Shaping an antibody against a DUF2007 protein

The target was a DUF2007 domain-containing protein from Acidaminobacter sp., possibly just one domain of it. The site was mostly helical, joining an early stretch of the chain to its far end and tail. The binder was an antibody Fv. Nothing here was made or assayed, so every structure and every effect on binding is a computed prediction.

Target sequence: MYKIPMNNPFEADLFASMLEAEGIPYTVVDHSSLVFDGLFQMTMGWGHVEVPEEFRDAAEVLRKNFDDYVKNRAESGV

Starting antibody: VH: EVQLVESGGGLVQPGGSLRLSCAASGYTFSSYDIHWVRQAPGKGLEWIGGILPQLSLTIFSPKFKGRFTISADTSKNTAYLQMNSLRAEDTAVYYCARDNTYFIFAYWGQGTLVTVSS VL: DIQMTQSPSSLSASVGDRVTITCRASSSDPYIKVHWYQQKPGKAPKLLIYSDSNLQSGVPSRFSGSRSGTDFTLTISSLQPEDFATYYCQQTGLKPPYITFGQGTKVEIK

A model of the two together, with the target as the first chain:
Amino acid sequence: MYKIPMNNPFEADLFASMLEAEGIPYTVVDHSSLVFDGLFQMTMGWGHVEVPEEFRDAAEVLRKNFDDYVKNRAESGV
Amino acid sequence: EVQLVESGGGLVQPGGSLRLSCAASGYTFSSYDIHWVRQAPGKGLEWIGGILPQLSLTIFSPKFKGRFTISADTSKNTAYLQMNSLRAEDTAVYYCARDNTYFIFAYWGQGTLVTVSS
Amino acid sequence: DIQMTQSPSSLSASVGDRVTITCRASSSDPYIKVHWYQQKPGKAPKLLIYSDSNLQSGVPSRFSGSRSGTDFTLTISSLQPEDFATYYCQQTGLKPPYITFGQGTKVEIK
């Protein structure tokens, strides 16, 4: 499984929706259930999305577009 | 000047279909997202869904997924709301709104009225 | 139909009064943000406050927003005649439906 780190649950769900729209199988793995182990969150981040290795290149194309989208929105005015 | 103008509202019979348009101007269309929000007469605001052109993605409230679809034509700077299998409870003013940062709706159209009645 | 719990549903106030409207989110998750809108009859909503406490450009400074745990508050420090309207909060959720509005608070002249 190829792992794609995610910053927060909203971005993870949105990226998963992109994968689903392209027919790419995925699993969302969130570390929020380990909140009492705060050290885990600090070292692993919020969580990640996993895809099968045969979809690695397709998922990376979507990941780059997703990262660009997040950056553009962070830089846009209200 | 950012402007959003809805059109396509009117009277439709139960079970019917209607397509609404949201014509956008005054900004780069693909750089922002467009959402649809409705308001039944005398009631509050209800989010339907949105289109994120840069991601080629639509998102929906679970309530509307399946009956309503959202699309856009970037060459016309226009978003669309396709509504199918309409019911009386779909009677509302339908607004489009621009989202530039995590669902912050700073710009809205004037709204278009849809009435679903026999 | 998922909505924020907004209170009160209506209130009567006089010009010059301090008005407070509260929305309660379904969780204390720090990723939840709340926005506030004003709506007058026959008009589209107007954004007042975004991301809990940021004043939108062109909105008078008598409007402010704050957060305490799951409680989000819109305050009008000195009510003016043009402030008689209905106010809505909007929660940005972490999963579908992503966006929910409170049921609204109608501010009426006393």

H: and L: mark the antibody's heavy and light chains, each numbered sequentially, and residues without a prefix belong to the target.

In the starting model, H:L52, H:L55 and H:L57 of CDR-H2 covered a largely hydrophobic surface formed by L14, S17, M18, F66 and Y69. H:D33 of CDR-H1 made a salt bridge with R73. CDR-H3 reached both F10 and the tail, while the light chain lay mainly against N8, P9 and D13. Each design was built on, and compared with, the best one so far, which I'll call the template.

The first design combined L to V at position H:57, F to Y at H:103, Y to I at H:107 and P to L at L:96. Predicted affinity fell sharply. The valine still lay against S17 and M18, the new tyrosine still met F10, and the other two positions gave up only marginal contacts. Elsewhere in CDR-H3, H:Y102 lost its hydrogen bond to E11, and H:N100 traded a bond to G77 for one to R73. A shifted loop may have contributed, but no single substitution could be blamed.

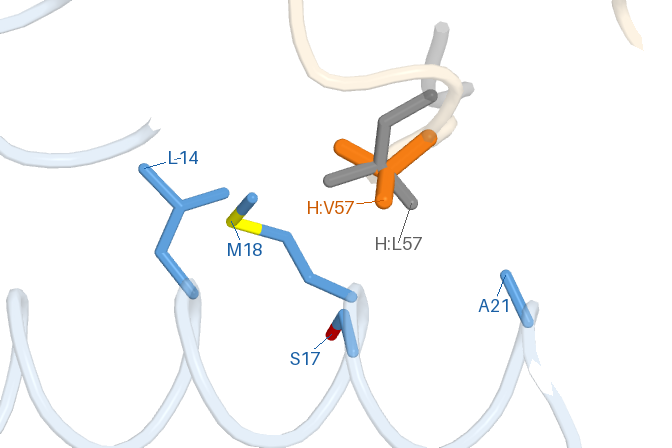
L to V at H:57 near L14, S17, M18 and A21, with the old side chain gray, the new one orange and target residues blue. In every panel, a dashed line is a polar contact in that particular model; the text counts only contacts that most of the models share.

With Y to H at position H:102 and P to A at L:96, predicted affinity fell a long way. The antibody could no longer be placed reliably on the target. The tyrosine had rested on F10 and hydrogen-bonded to E11, whereas the proline had only brushed D13. The shorter histidine may have been unable to span F10 and E11.

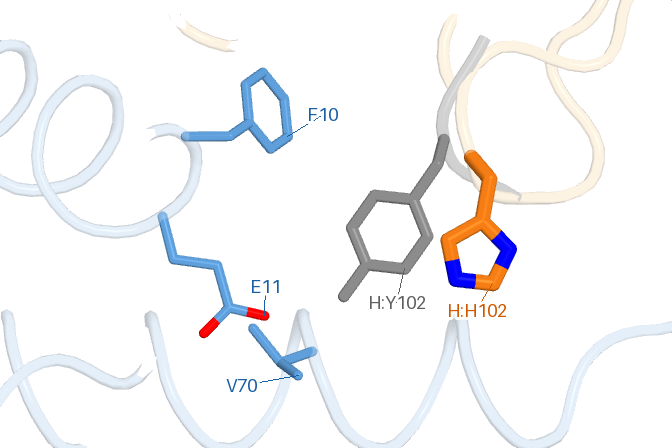
Y to H at H:102, overlaid on the template's pose, with F10, E11 and V70.

Next came Y to F at position H:32, D to E at H:33, L to F at H:57 and D to S at H:99. The fall in predicted affinity was large, and no dependable binding mode emerged. H:D33 had engaged both Y69 and R73, and glutamate, though equally charged, might have overshot that arrangement. Contacts with S76, S17 and M18 were also at stake, so the cause stayed open.

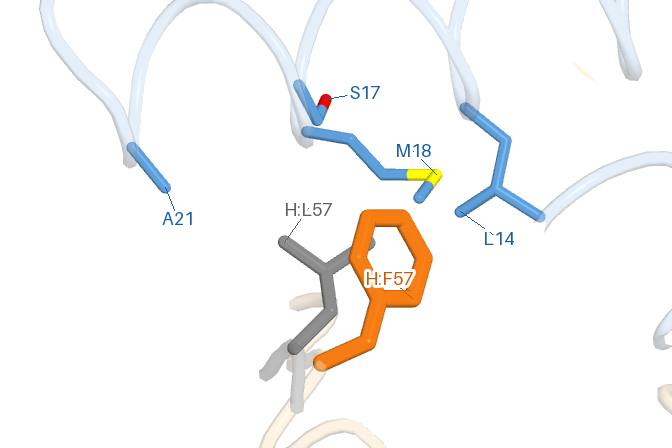
L to F at H:57, superimposed on the template's pose, beside L14, S17, M18 and A21.

Q to L at position H:54, paired with A to I at H:106, made predicted affinity fall. The glutamine had touched Y69 and hydrogen-bonded to N72 and, through its backbone, to N65. Leucine, which has no polar tip, kept only Y69. The isoleucine met V78 as alanine had, but H:N100 let go of the tail. New backbone bonds to N72 and R73 apparently did not compensate.

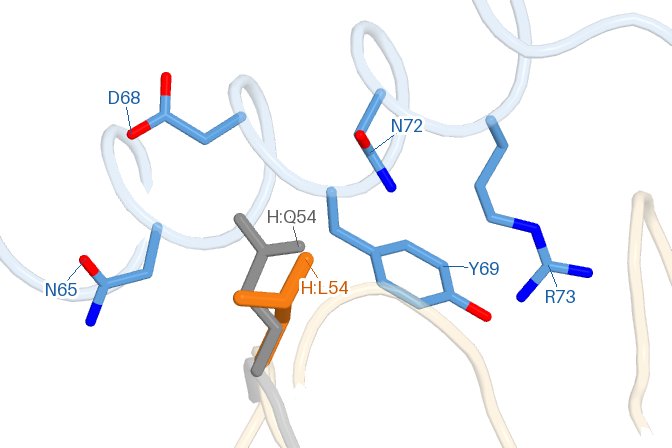
Q to L at H:54 among N65, D68, Y69, N72 and R73.

R to Q at position H:98 and N to H at H:100 left predicted affinity essentially unchanged. The asparagine had bonded to the backbone of G77 and leaned on V78, while histidine only skimmed the tail. H:98 and H:A106 lost touch with V78 too. This suggested that a close hold on the tail was worth little.

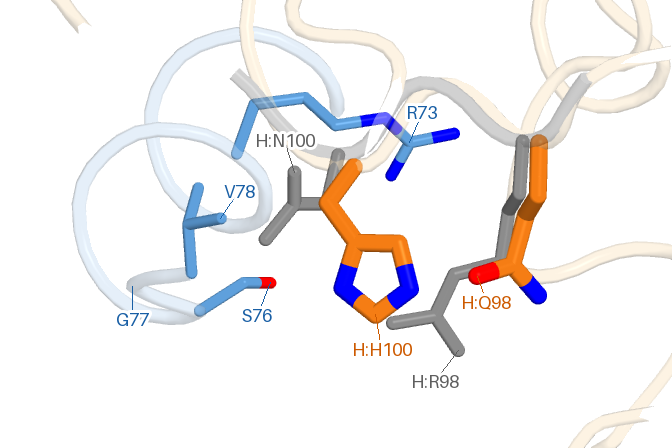
N to H at H:100 and R to Q at H:98, with R73, S76, G77 and V78.

When L to N at position H:55 was combined with L to F at L:94, predicted affinity fell steeply. The model gave no trustworthy placement. H:L55 had nestled against M18, F66 and Y69, a greasy patch where an amide would probably find few partners. The larger ring at L:94, where leucine had met P9, could also have interfered.

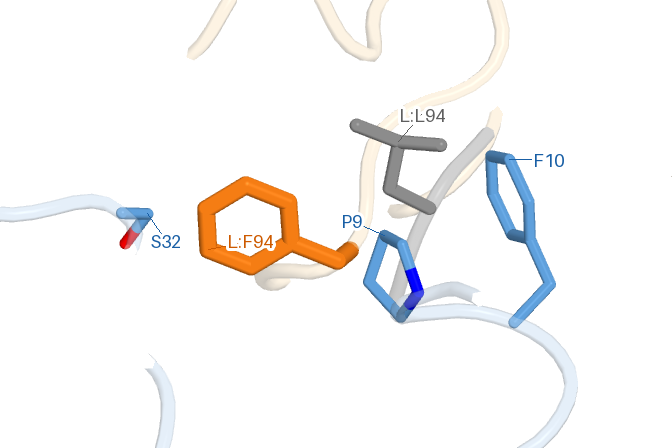
L to F at L:94 near the target's P9, F10 and S32.

Another design carried L to D at position H:55 and F to Y at H:103. Predicted affinity again fell far, leaving the pose uncertain. Burying a carboxylate against M18 and F66 would be costly, because it must shed water. Still, the tyrosine at H:103, where phenylalanine had met F10, also appeared in the first design and could have shared the blame.

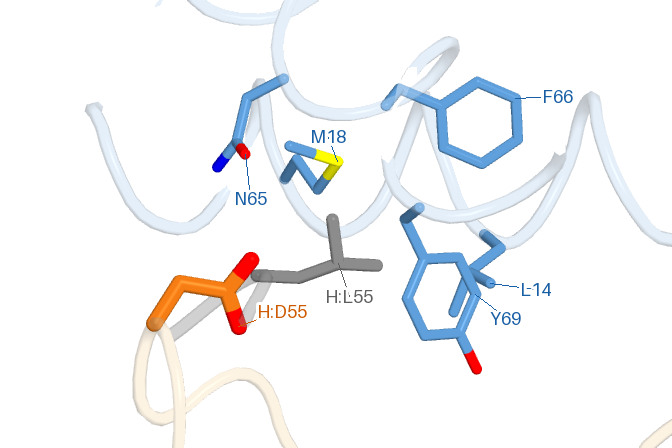
L to D at H:55, laid over the template's pose, with L14, M18, N65, F66 and Y69.

With T to S at position H:101 and L to G at L:94, predicted affinity rose. Threonine had hydrogen-bonded to the backbone of R73, and serine instead sat against R73 and E75. Glycine merely grazed P9 and F10, and some packing on the tail disappeared. These contacts did not explain the gain, although smaller residues may have let the loops settle more comfortably. This design became the template.

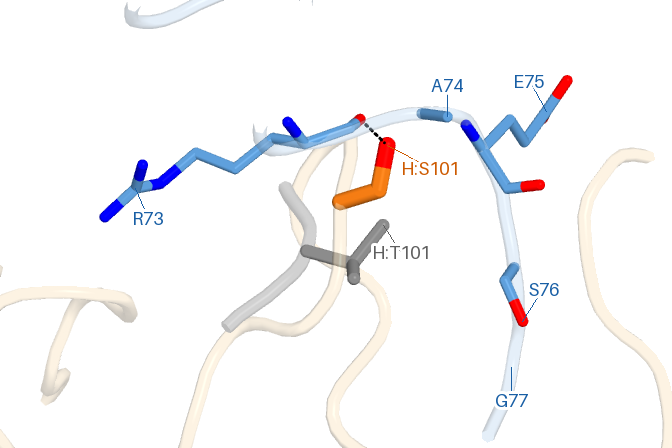
T to S at H:101 alongside R73, A74, E75, S76 and G77.

S to Q at position H:31, S to L at H:101, Y to D at L:31 and K to N at L:33 together held predicted affinity about level. The bond from H:31 to R73 survived, as suits a backbone interaction, and the leucine lay against R73 and A74. At L:31, aspartate kept P9 but lost the tyrosine's reach to N8 and W46, while L:33 remained out of contact. New heavy-chain bonds to R73 and V78 may have offset the loss. The template stayed.

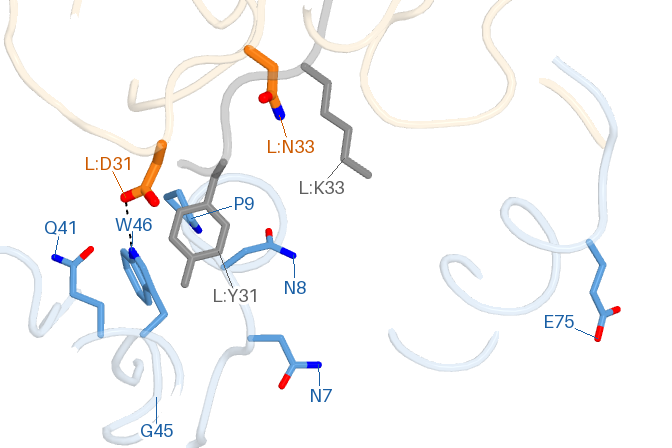
Y to D at L:31 and K to N at L:33, with N7, N8, P9, Q41 and W46.

Then came L to D at position H:57, S to A at H:101, Y to F at L:50 and S to R at L:57. Predicted affinity fell heavily, and no convincing complex formed. My main suspect was the charge replacing a leucine that had covered S17 and M18. The substitutions at H:101, beside R73, and L:50, beside S76 and G77, were milder, and L:57 had made no lasting contact.

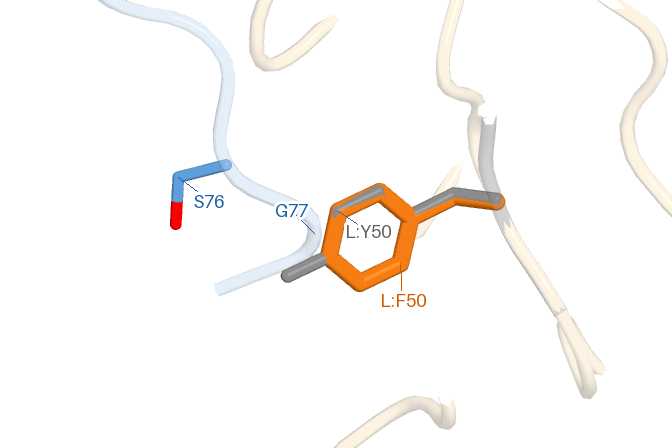
Y to F at L:50, placed on the template's pose, next to S76 and G77.

For S to Y at position H:31, Q to S at L:56, G to Y at L:93 and G to W at L:94, predicted affinity fell. Tryptophan did press on P9 and F10 more than glycine had, but both new tyrosines made only glancing contact. The bonds from H:31 to R73 and L:56 to G77 vanished, and L:Y98 came away from F10. Bulk in CDR-L3 may have displaced useful neighbors.

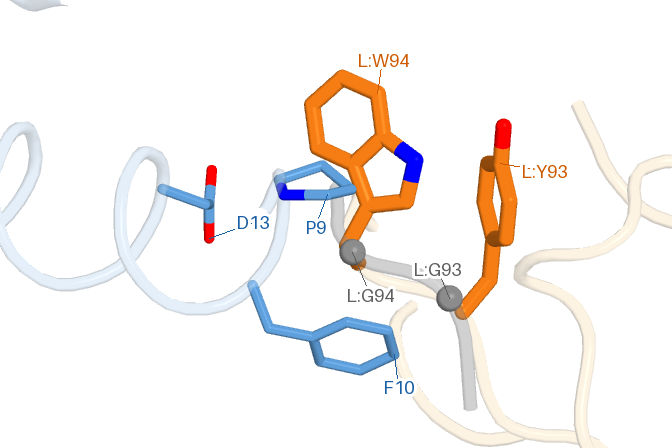
G to W at L:94 and G to Y at L:93, facing P9, F10 and D13.

N to K at position H:100, Y to R at H:102, I to S at L:32 and P to T at L:97 brought a rise in predicted affinity. Arginine only brushed N8, F10, E11 and V70, giving up the tyrosine's firmer contacts, and the other three made no stable contact. H:L55, however, now reached L14. A long, positive side chain near the acidic E11 could have been favorable, but that was an inference. All four passed into the new template.

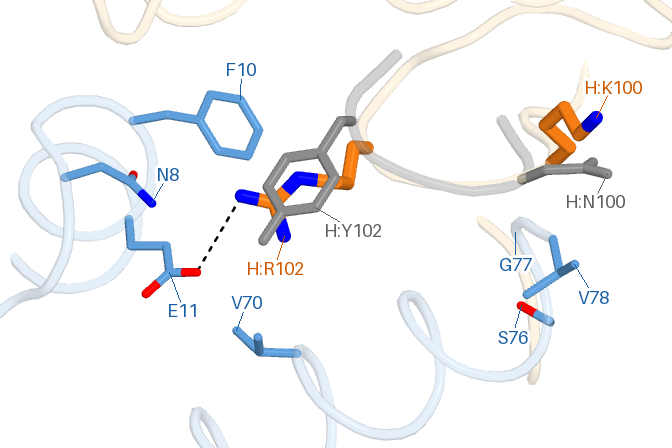
Y to R at H:102 and N to K at H:100, with N8, F10, E11, V70 and the tail from S76 to V78.

The following design took L to Y at position H:57, K to P at H:100, Y to E at L:50 and Y to H at L:98. Predicted affinity fell markedly. L:Y98 had covered F10, D13 and L14 and hydrogen-bonded to S17 and the D13 backbone, and histidine kept none of this. The new tyrosine reached L14 as H:L55 lost it, proline met V78, and glutamate made no contact. The vacated surface at L:98 seemed the likeliest cause.

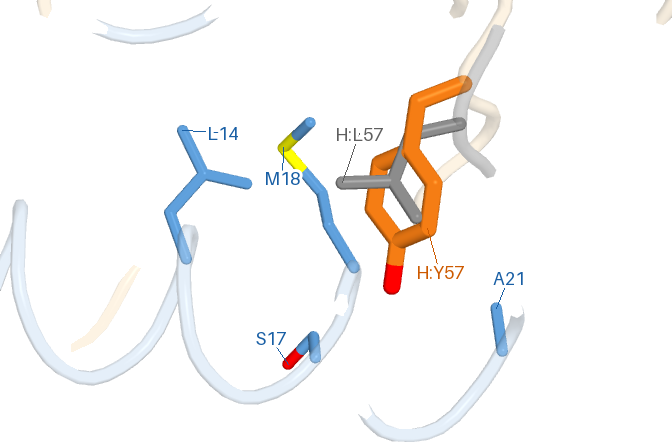
L to Y at H:57 against L14, S17, M18 and A21.

After L to R at positions H:55 and H:57, S to K at H:101 and Y to M at L:31, predicted affinity fell greatly. No reliable pose was found. Two charges had replaced the leucines covering L14, M18 and F66, and a third stood where serine had touched the positive R73. Either could plausibly have been disruptive, as could removing the ring beside P9 and W46.

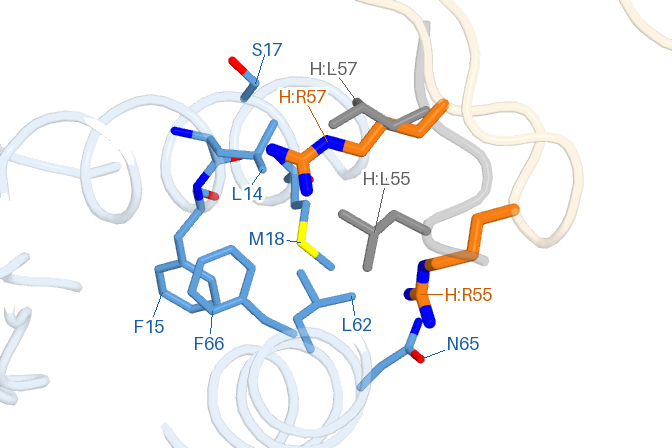
L to R at H:55 and H:57, overlaid on the template's pose, near L14, F15, S17, M18 and F66.

Y to W at position L:98 with I to V at L:99 made predicted affinity rise. Tryptophan kept the packing on F10, D13 and L14 without the tyrosine's hydrogen bonds, which suggested that broad aromatic coverage mattered more. L:99 stayed off the target. Meanwhile L:K95 gained a salt bridge with E20, L:T92 met F10, and H:Y32 bonded to S76. Both substitutions were carried into the template.

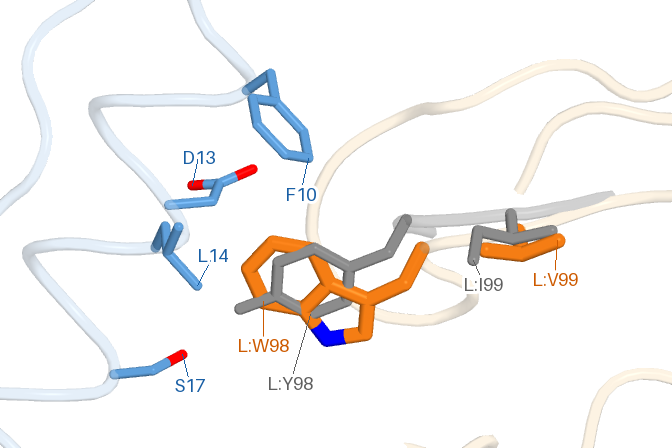
Y to W at L:98 and I to V at L:99, with F10, D13, L14 and S17.

S to D at position H:31 and K to R at H:100 barely moved predicted affinity. H:31 kept its backbone bond to R73. The lysine had by now settled against G77 and V78, whereas arginine bonded to N72 and R73 but brought its charge close to that of R73. Repulsion, along with lost contacts at S76 and Y69, may have cancelled the gains. The template was retained.

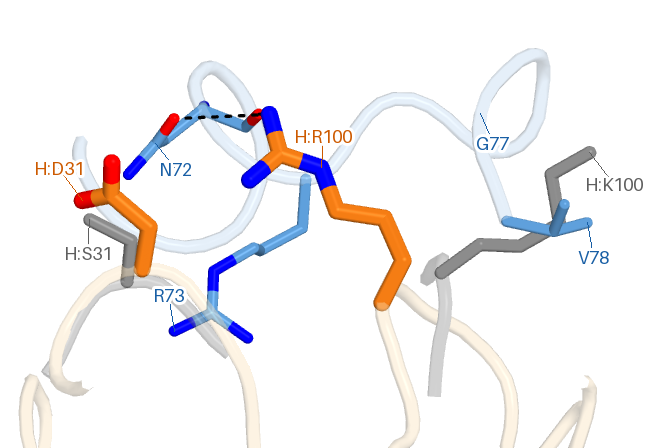
K to R at H:100 and S to D at H:31, around N72, R73, G77 and V78.

With D to Y at position H:99 and G to P at L:93, there was a large fall in predicted affinity, and the placement became unreliable. The old residues had scarcely touched R73 and F10, respectively, so direct contacts explained little. A bulky ring and a rigid proline may have distorted their loops.

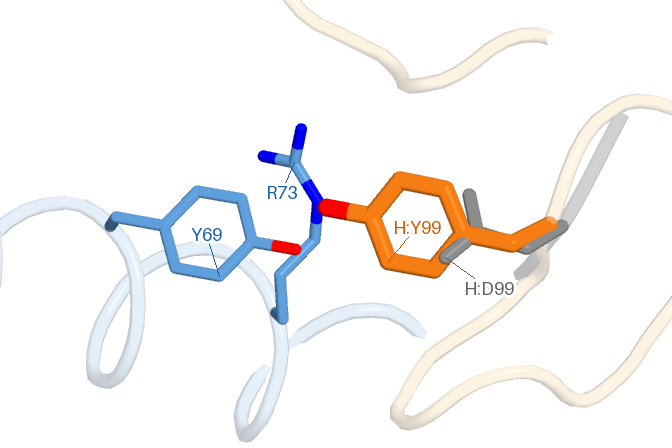
D to Y at H:99, superimposed on the template's pose, beside Y69 and R73.

Y to L at position H:32 and D to V at H:33 caused predicted affinity to fall sharply, with no credible pose. These hydrophobic side chains could reproduce neither the tyrosine's bond to S76 nor the aspartate's bond to Y69 and salt bridge with R73. Losing that polar network was a plausible cause.

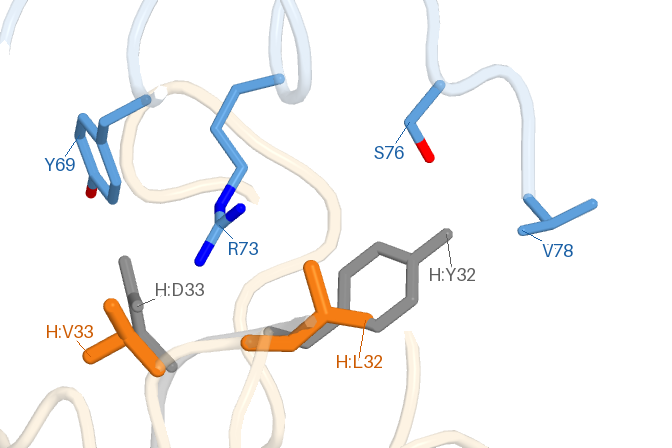
D to V at H:33 and Y to L at H:32, laid over the template's pose, with Y69, R73, S76 and V78.

The best design overall was therefore the template carrying H:K100, H:S101, H:R102, L:S32, L:G94, L:T97, L:W98 and L:V99. Its predicted affinity was far above the start's, and its interface was modelled with confidence, now including a salt bridge from H:R102 to E11.

Final antibody: VH: EVQLVESGGGLVQPGGSLRLSCAASGYTFSSYDIHWVRQAPGKGLEWIGGILPQLSLTIFSPKFKGRFTISADTSKNTAYLQMNSLRAEDTAVYYCARDKSRFIFAYWGQGTLVTVSS VL: DIQMTQSPSSLSASVGDRVTITCRASSSDPYSKVHWYQQKPGKAPKLLIYSDSNLQSGVPSRFSGSRSGTDFTLTISSLQPEDFATYYCQQTGGKPTWVTFGQGTKVEIK

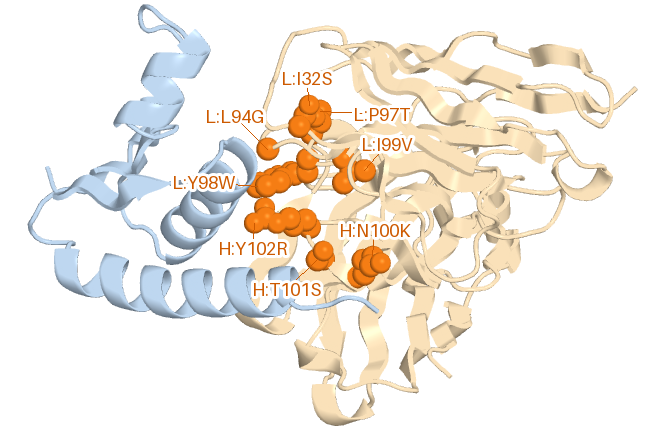
The whole final complex, with the target pale blue, the binder pale orange and side chains that differ from the start as orange spheres.

So what did this target want? Substitutions always came in groups, which made these preferences inferences. The predictions favored leucines at H:55 and H:57 over the M18 patch, aspartate at H:33 for Y69 and R73, and glutamine at H:54 for N72. Around F10, they favored phenylalanine at H:103, a large aromatic at L:98 that also covered D13 and L14, and a long residue at H:102 able to reach E11, with arginine in the best design. L:K95 added a charge partner for E20.

Positions H:31 and H:100 accepted several side chains, and contacts with the tail seemed negotiable. The predictions disfavored polar or charged residues on the hydrophobic patch, replacing H:D33, histidine at H:102 or L:98, and bulk or rigidity at L:93 and L:94.